Refining a nanobody against a bacterial cytoplasmic protein

The target, a bacterial cytoplasmic protein or one domain of it: MSEDVYQNRFRSAHQCSSGHRKEVLSSSECGCFYCISIFVPAEIEEWVDEDKDGEGQTALCPKCGIDSVIASDSGYPITRDFLSGMHEVWFA

The starting binder, a nanobody: QVQLVESGGGMVQPGGSLRLSCAASGFTDGYHHDSWVRRAPGKGPEWVSTIWDRRDRTSYAESVEGRFTISRDNAKNTLYLQMNSLKPEDTALYYCAKILVGSSEGREEYWGQGTQVTVSS

Predicted complex (target, then binder):
């Protein structure tokens, strides 16, 4: 996989880190690309980006508190390697 | 004008201790998280610790758990990181970050300029 294709995949995965309450709650695993933690949806305690009904649509990481969560139903791998790759693109 | 200023870094021998400070100014009331992040030579940023505003809760990276303690003095608008049992692997530039979280669009992140910690004989 070329460097450009590899990094574009990480940027595309970032699009799955907001407005994703339904996807998160239907997933088996979630990962945070800020602190590189992996957890289940039930561990999520806080949500932001409220919709018109006041329901938060974007998950916050239960470990570090950052809105940097992706879920397994996004189709991206919830692994330390993939999350670290996302981290390098977005936080380096 | 929002500003974060880190201090307290320096050189210390393995097993020693340091206390980092992060003075904040210009921030308004709001729900936020305060964090420490470090960058070792030749490496990317590594999250170290977070303290939650209004929820008396702290969390730590596995590599520092039991050795580092994050705290905050709200009267002084100052975030602290007490670092005990320091190891050469803790050598890094340490940044404080303040992240505002709410119901508005996106998050706001503010970073200091960093303070150097060097652990060597």
């Amino acid at each position: 996989m070329s460097e450009d294709v590899y990094q574009n995949r990480f940027r595309s995965a970032h699009q799955c880190s907001s407005g994703h309450r339904k996807e998160v709650l239907s997933s088996s695993e979630c990962g945070c690309f800020y602190c590189i933690s992996i957890f289940v949806p039930a561990e999520i305690e806080e949500w932001v980006d409220e919709d018109k009904d006041g329901e938060g649509q974007t998950a916050l990481c239960p470990k570090c508190g950052i809105d940097s969560v992706i879920a397994s139903d996004s189709g991206y791998p919830i692994t330390r390697d993939f999350l670290s790759g996302m981290h390098e693109v977005w936080f380096a | 004008q929002v500003q974060l200023v880190e201090s307290g870094g320096g050189m210390v021998q393995p097993g020693g201790s340091l206390r980092l400070s992060c003075a904040a100014s210009g921030f308004t009331d709001g729900y936020h998280h305060d964090s420490w992040v470090r960058r070792a030579p030749g490496k990317g940023p590594e999250w170290v610790s977070t303290i939650w505003d209004r929820r008396d809760r702290t969390s730590y990276a596995e590599s520092v758990e039991g050795r580092f303690t994050i705290s905050r003095d709200n009267a002084k608008n100052t975030l602290y990181l007490q670092m005990n049992s320091l190891k050469p692997e803790d050598t890094a530039l340490y940044y404080c970050a303040k992240i505002l979280v709410g119901s508005s669009e996106g998050r706001e992140e503010y970073w200091g300029q960093g303070t150097q910690v060097t652990v060597s004989s």

The site centres on a target loop running from Pro62 to Asp67, which offers exposed backbone and the hydrophobic Ile66. Nearby on the target lie acidic Glu45, Glu46 and Asp49, along with Tyr34 and His87. The binder meets this surface with its three variable loops (CDR1 to CDR3) and its framework residues Pro45 and Trp47. Numbering is sequential along each chain and follows no antibody scheme.

All structures and binding outcomes here come from computation, and none is measured. Each variant is built from and compared with the working design, the best one so far.

1. Binder Arg55 to His, Ser59 to Trp and Ser104 to Arg come first. Arg55 forms a salt bridge with target Glu46, Ser59 hydrogen-bonds to the backbone of target Lys63, and Ser104 grazes target Asp49. The combination is expected to hurt, so the starting design stays. No reliable pose emerges, leaving a lost charge pair or crowding by tryptophan as guesses.

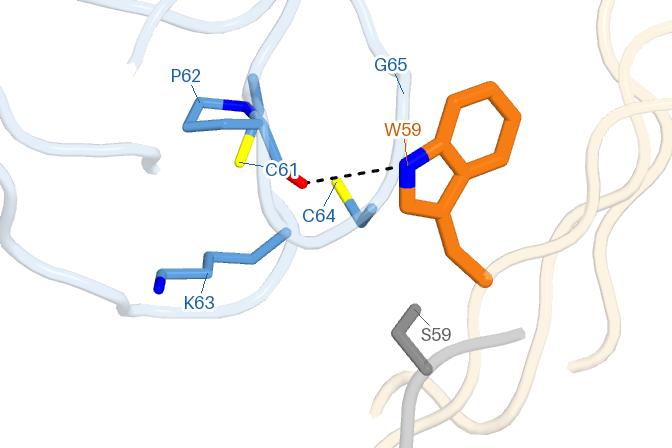
Binder Ser59 to Trp beside target Cys61 to Gly65, with the old side chain gray, the new one orange and target residues blue. Each close-up shows one of several predicted models, with close polar atoms joined by dashes; some don't hold up in repeat predictions, and the text doesn't count them.

2. Ile99 to Leu and Val101 to Arg alter CDR3, where Ile99 rests on target Ile66 and Val101 on target Val48 and Leu60. The pair is expected to enhance affinity, and this variant becomes the working design. Leu99 now lies against target Leu60, and Arg101 forms a salt bridge with target Glu46. A positive charge plausibly suits this acidic area, though neither replacement is tested alone.

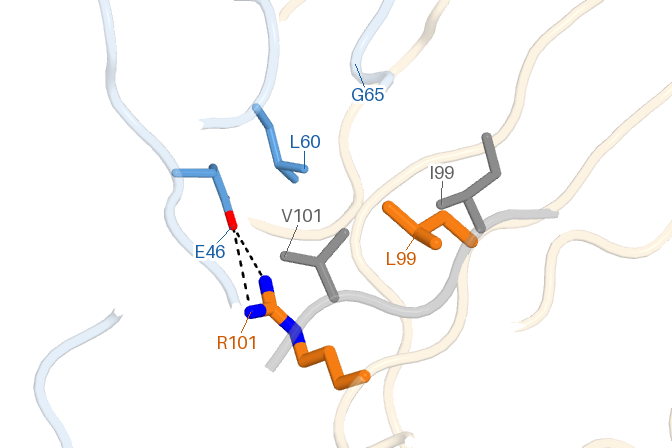
Val101 to Arg and Ile99 to Leu near target Glu46, Leu60 and Gly65, with the old binder laid onto the new pose.

3. His33 to Tyr is paired with Ser103 to Asn. Binder His33 touches target Gly65 and hydrogen-bonds to its backbone, while Ser103 has no lasting contact. This variant is expected to reduce affinity and is set aside. Tyr33 reaches target Ile66 and Asp67, and Asn103 finds no partner. The binder shifts and its Thr50 loses a hydrogen bond to target Cys64, which may outweigh the gains.

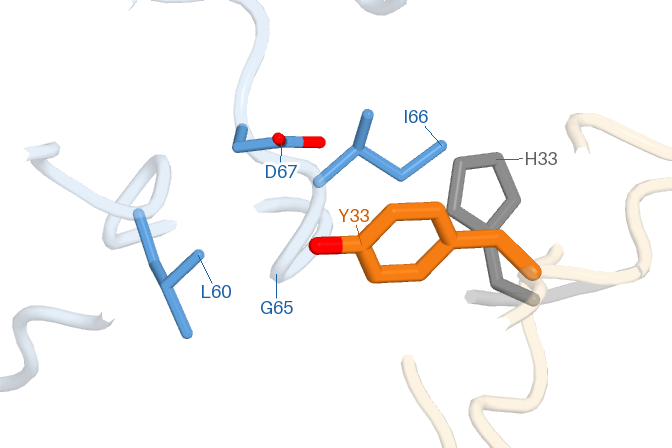
His33 to Tyr near target Gly65, Ile66 and Asp67, with the old binder superimposed.

4. Trp52 to Leu and Leu99 to Val shrink two binder side chains. Trp52 covers target Glu46, Pro62 and Gly65, and Leu99 touches target Leu60. The change is expected to hurt greatly and is dropped. In a shifted pose, Val99 meets target Ile66, but Leu52 only brushes the central loop. Leucine probably cannot supply the broad, flat surface of tryptophan.

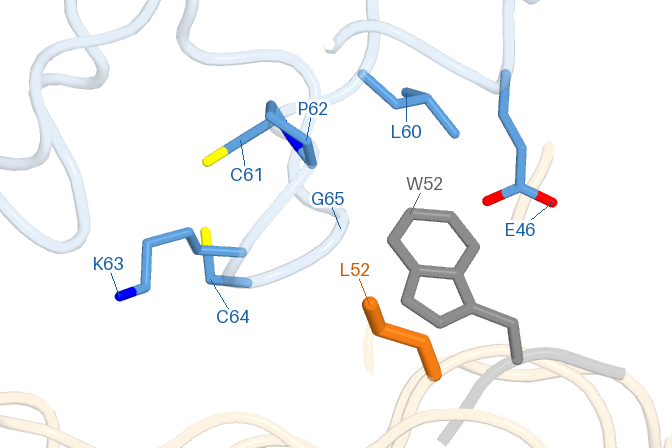
Trp52 to Leu near target Glu46, Pro62 and Gly65.

5. The binder takes Ser35 to Met, Thr50 to Arg and Arg55 to Phe. Ser35 grazes target Cys64, Thr50 hydrogen-bonds to that residue's backbone, and Arg55 now pairs with target Glu45. Expected to reduce affinity sharply, the variant is discarded. Its placement is uncertain, but longer side chains may crowd the target loop, and phenylalanine cannot keep a salt bridge.

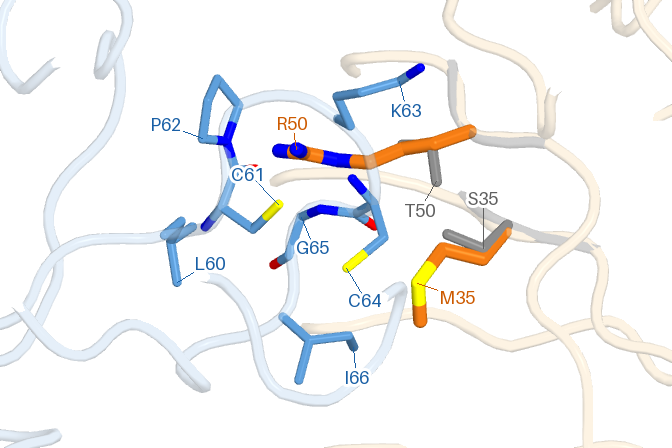
Thr50 to Arg and Ser35 to Met, laid onto the earlier pose beside target Leu60 to Ile66.

6. His33 to Tyr is combined with Trp52 to Asn. Both original residues touch target Gly65, and Trp52 also covers target Glu46 and Pro62. These replacements are expected to hurt and are not kept. Tyr33 hydrogen-bonds to target Asp67, while Asn52 hardly reaches the target. The pose moves, and binder Thr50 and Arg57 lose their bonds to the target backbone, a likely cost.

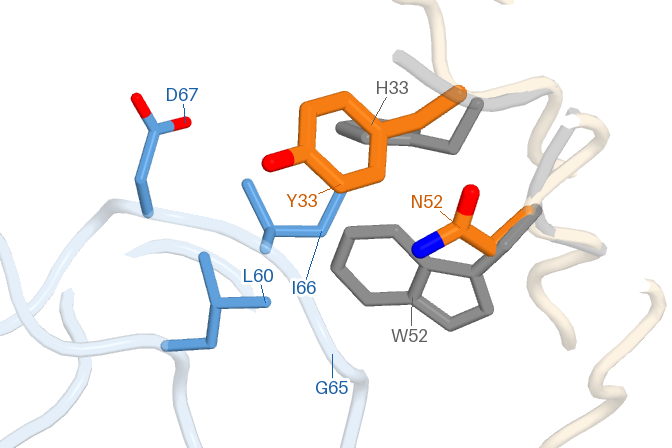
His33 to Tyr and Trp52 to Asn near target Gly65, Ile66 and Asp67, with the old binder superimposed.

7. His32 to Arg and His33 to Tyr change CDR1. His32 hydrogen-bonds to target Glu46 and touches target Leu60, while His33 holds target Gly65. The result is expected to reduce affinity, so the working design stands. Arg32 has no stable partner, and Tyr33 again meets target Ile66 and Asp67 in a shifted pose. New contacts with target Tyr34 and Phe91 apparently fail to offset losses that include target Pro62 and Lys63.

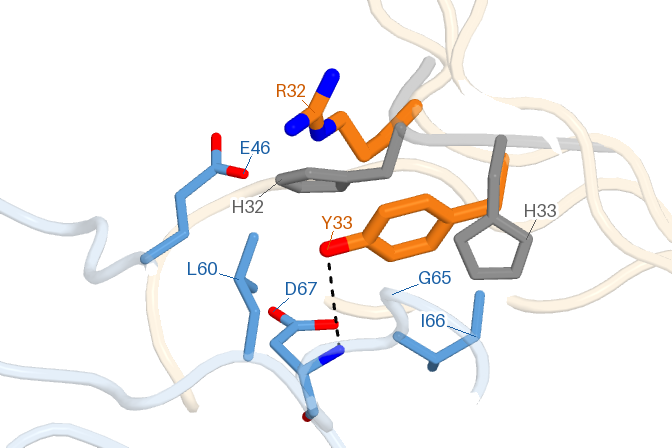
His33 to Tyr and His32 to Arg near target Glu46, Leu60 and Asp67, with the old binder superimposed.

8. Binder His32 to Val comes with Arg57 to Leu. His32 contacts target Glu46 and Leu60, while Arg57 pairs with target Glu45 and bonds to the backbone of target Pro62. This is expected to hurt badly and is dropped. No dependable complex is predicted, perhaps because neither hydrocarbon side chain can make those polar bonds.

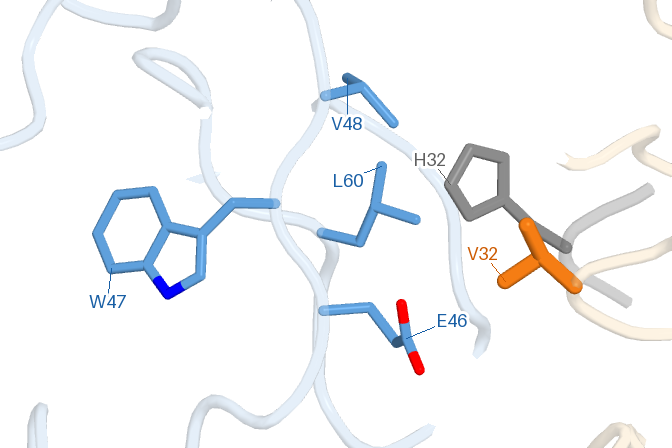
His32 to Val near target Glu46, Val48 and Leu60.

9. Trp52 to Ala, Arg57 to Trp and Arg107 to Asn span two binder loops. Trp52 lies on the central target loop, Arg57 pairs with target Glu45, and Arg107 with target Asp49 and Asp67. The set is expected to reduce affinity greatly and is rejected. There is no trustworthy pose to inspect, but removing two positive charges that face acidic residues is a plausible cause.

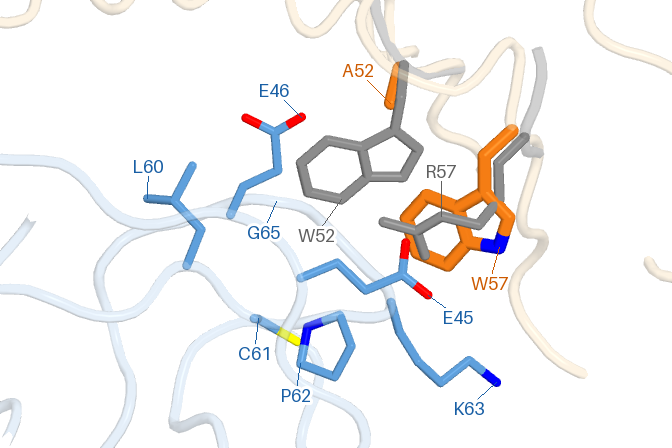
Arg57 to Trp and Trp52 to Ala, laid onto the earlier pose near target Glu45, Glu46 and Pro62.

10. Binder His33 to Tyr, Asp34 to Met and Ser103 to Asn are made together. His33 holds target Gly65, and the other two lack steady contacts. The trio is expected to help and enters the working design. Tyr33 hydrogen-bonds to target Glu46, and Asn103 bonds to target His14, Ser17 and Asp67 while nestling against target Phe33 and Phe91. Binder Arg101 now pairs with target Asp49 and Asp67. Only Met34 separates this from variant 3, so it makes the difference here despite having no steady target contact. It may act by changing how the binder's loops sit.

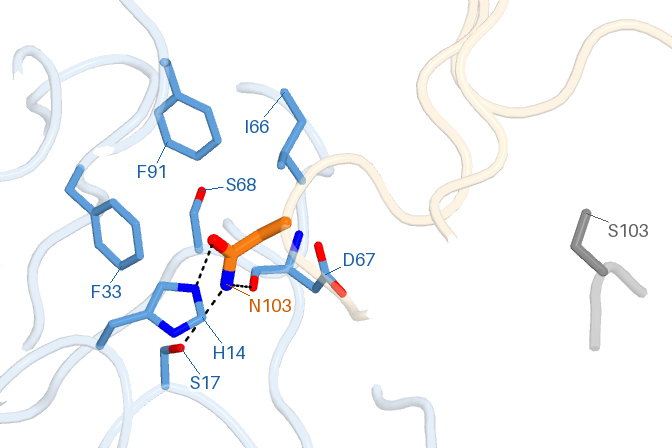
Ser103 to Asn among target His14, Ser17, Phe33, Asp67 and Phe91, with the old binder superimposed.

11. Arg101 to Ile and Asn103 to Ser revisit CDR3. Arg101 touches target Val48 besides making its salt bridges, and Asn103 bonds to target His14, Ser17 and Asp67. The pair is expected to hurt and is not adopted. Ile101 settles against target Ile66 and Phe91, and Ser103 disengages. The hydrophobic contact seems not to repay the lost polar bonds.

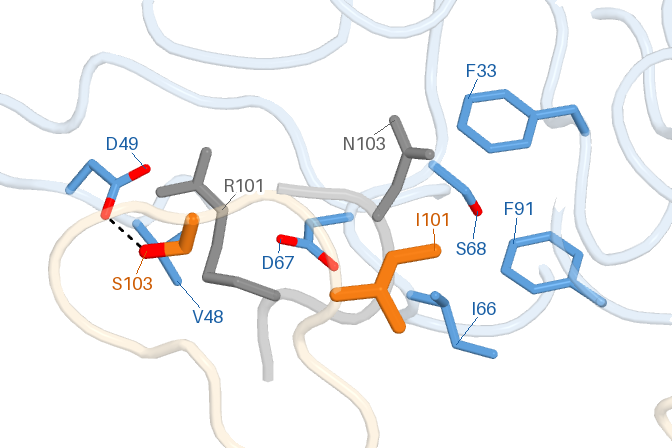
Asn103 to Ser and Arg101 to Ile near target Asp49, Ile66, Asp67 and Phe91, with the old binder superimposed.

12. The binder receives Ser59 to Tyr, Arg101 to Lys and Gly102 to Lys. Ser59 bonds to the backbone of target Lys63, Arg101 bridges target Asp49 and Asp67, and Gly102 skims target Ile66, Asp67 and Phe91. These are expected to reduce affinity steeply and are dropped. The pose is unresolved. As in variant 1, a large ring at position 59 may not fit.

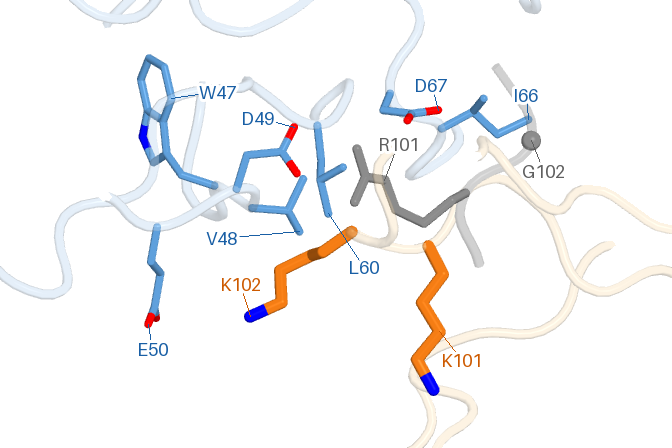
Arg101 to Lys and Gly102 to Lys, laid onto the earlier pose near target Asp49, Ile66 and Asp67.

13. Binder Leu100 to Tyr accompanies Gly102 to Ile. Leu100 has no lasting contact, and Gly102 only skims target Ile66, Asp67 and Phe91. Expected to enhance affinity, this variant becomes the working design. Ile102 fits against target Tyr34, Ile66 and Phe91, and its backbone bonds to target Asp67, while Tyr100 just grazes target Val48. Filling the hydrophobic patch is the likeliest reason, although the replacements are not separated.

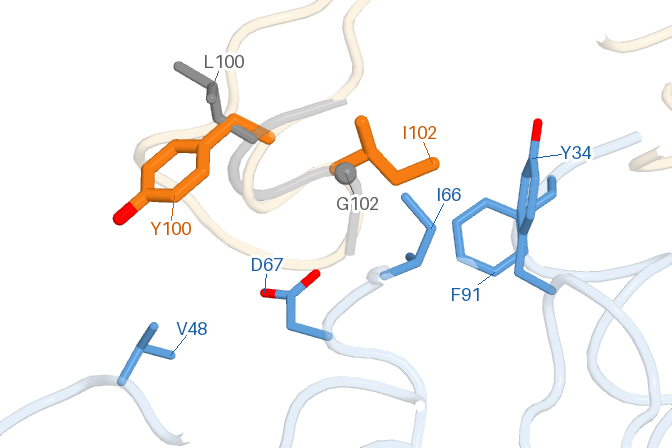
Gly102 to Ile and Leu100 to Tyr near target Tyr34, Val48, Ile66 and Phe91.

14. Trp52 to Asn, Arg101 to Val and Ile102 to Gly shorten three binder side chains. Trp52 touches target Gly65, Arg101 bridges the two target aspartates, and Ile102 fills the hydrophobic patch. The variant is expected to hurt severely and is discarded. No clear pose forms, possibly because packing and charge pairing are removed together.

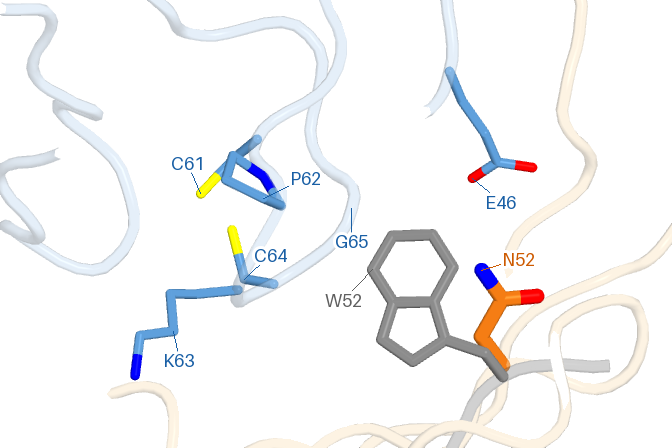
Trp52 to Asn, laid onto the earlier pose near target Glu46, Pro62 and Gly65.

15. Binder Asp53 to Glu joins Leu99 to Ile and Arg101 to Val. Asp53 has no steady partner, Leu99 now touches target Ile66, and Arg101 engages target Val48, Asp49 and Asp67. Together they are expected to reduce affinity greatly, and none is kept. No new residue holds the target, and the shifted binder loses contacts from Ile102 to target Tyr34 and from Asn103 to target His14. Arg101 may therefore help position its neighbours.

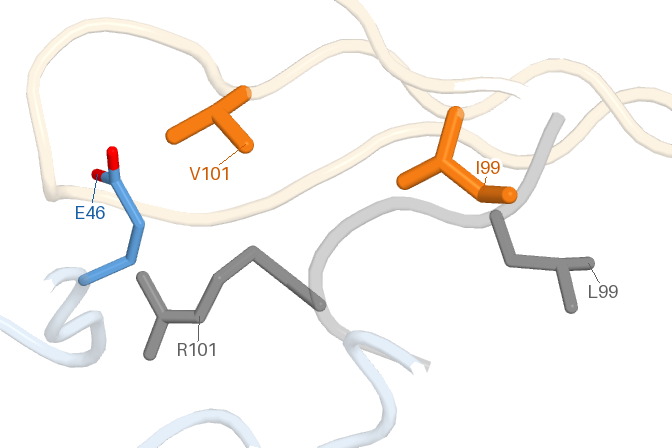
Arg101 to Val and Leu99 to Ile with target Glu46, the old binder laid onto the new pose.

16. Thr50 to Ile, Arg54 to Lys and Asn103 to Tyr follow. Binder Thr50 now only brushes target Lys63 and Cys64, Arg54 lacks a stable contact, and Asn103 bonds to target His14, Ser17 and Asp67. The set is expected to hurt greatly and is rejected. Ile50 touches target Cys64, and Tyr103 keeps a bond to target His14 but loses the others. Binder Pro45 also loses its bond to target His87. Tyrosine may be too large to reproduce asparagine's bonding pattern.

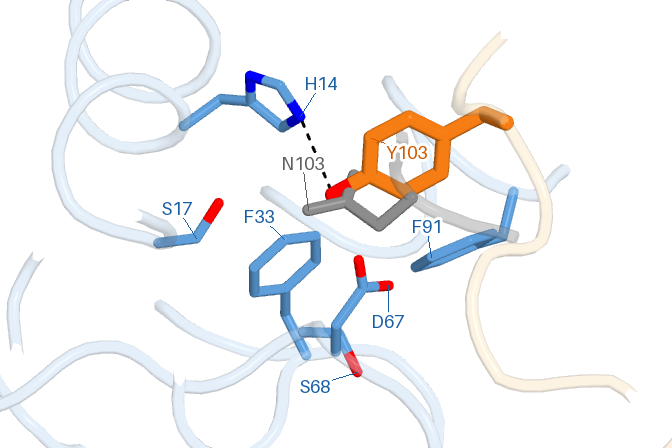
Asn103 to Tyr among target His14, Ser17, Phe33, Asp67 and Phe91.

17. Binder Arg101 to Lys and Asn103 to Ser preserve charge and polarity. Arg101 bridges target Asp49 and Asp67, and Asn103 bonds to target His14, Ser17 and Asp67. The pair is expected to reduce affinity sharply, leaving the working design in place. Lys101 touches target Asp67 without either salt bridge, and Ser103 loses its hold. Reach and hydrogen-bond geometry appear to matter beyond charge alone.

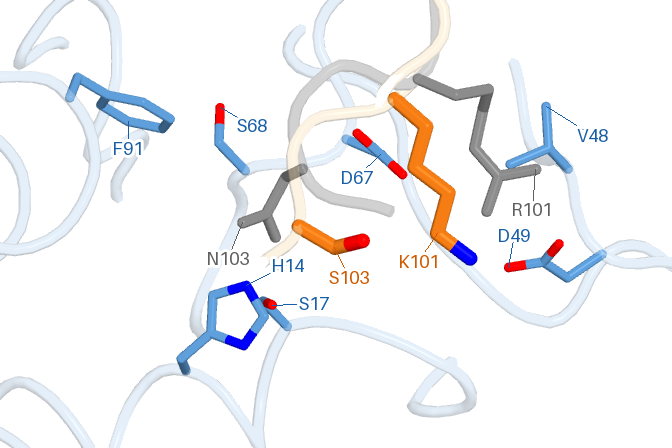
Asn103 to Ser and Arg101 to Lys near target His14, Ser17, Asp49 and Asp67.

18. Met34 to Asp, Trp52 to Tyr and Asn103 to Ser alter all three binder loops. Met34 has no steady target contact, Trp52 rests on target Gly65, and Asn103 sits beside target His14. This variant is expected to hurt badly and is dropped. It cannot be placed reliably, though undoing two replacements from variant 10 probably contributes.

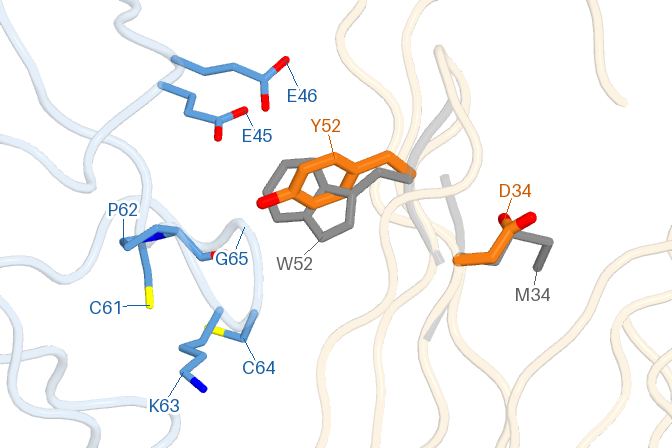
Trp52 to Tyr and Met34 to Asp, laid onto the earlier pose near target Glu46, Pro62 and Gly65.

19. Arg101 to Asp and Asn103 to Phe replace the binder residues that engage the target aspartates and the area around target His14. They are expected to reduce affinity greatly and are not kept. Asp101 sits close to target Asp49 and Asp67, where like charges probably repel. Phe103 still lies against target His14, Phe33 and Phe91 but makes no hydrogen bonds.

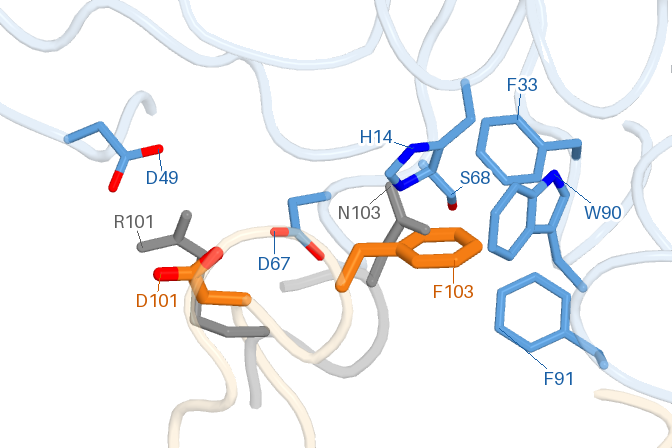
Asn103 to Phe and Arg101 to Asp near target His14, Phe33, Asp49, Asp67 and Phe91.

The best design is variant 13, predicted to bind far better than the start, with a confidently modelled interface. It carries His33 to Tyr, Asp34 to Met, Ile99 to Leu, Leu100 to Tyr, Val101 to Arg, Gly102 to Ile and Ser103 to Asn.

Its sequence: QVQLVESGGGMVQPGGSLRLSCAASGFTDGYHYMSWVRRAPGKGPEWVSTIWDRRDRTSYAESVEGRFTISRDNAKNTLYLQMNSLKPEDTALYYCAKLYRINSEGREEYWGQGTQVTVSS

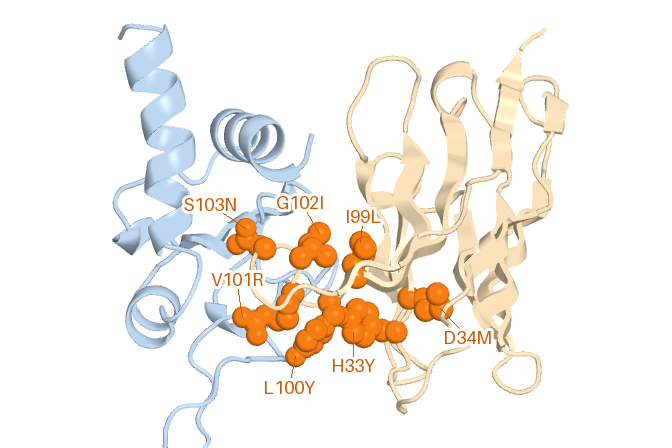
The final complex, with the target pale blue, the binder pale orange and side chains that differ from the start as orange spheres.

For this target, the predictions favor three kinds of chemistry side by side in CDR3. Arginine at 101 spans target Asp49 and Asp67. Hydrophobic isoleucine at 102 covers target Tyr34, Ile66 and Phe91, with binder Leu99 alongside. The compact amide of asparagine at 103 bonds around target His14 and Ser17, an arrangement seen only when binder position 34 is methionine.

Elsewhere on the binder, they favor keeping broad Trp52 and small Ser59 against the central loop, and positive Arg57 beside target Glu45. Framework Pro45 and Trp47 also make contact but are never varied. They disfavor replacing Arg101, even with lysine, putting serine or an aromatic ring at 103, shrinking Trp52, and adding bulk at 50 or 59. Because every variant combines replacements, most of these preferences are inferred from recurring patterns.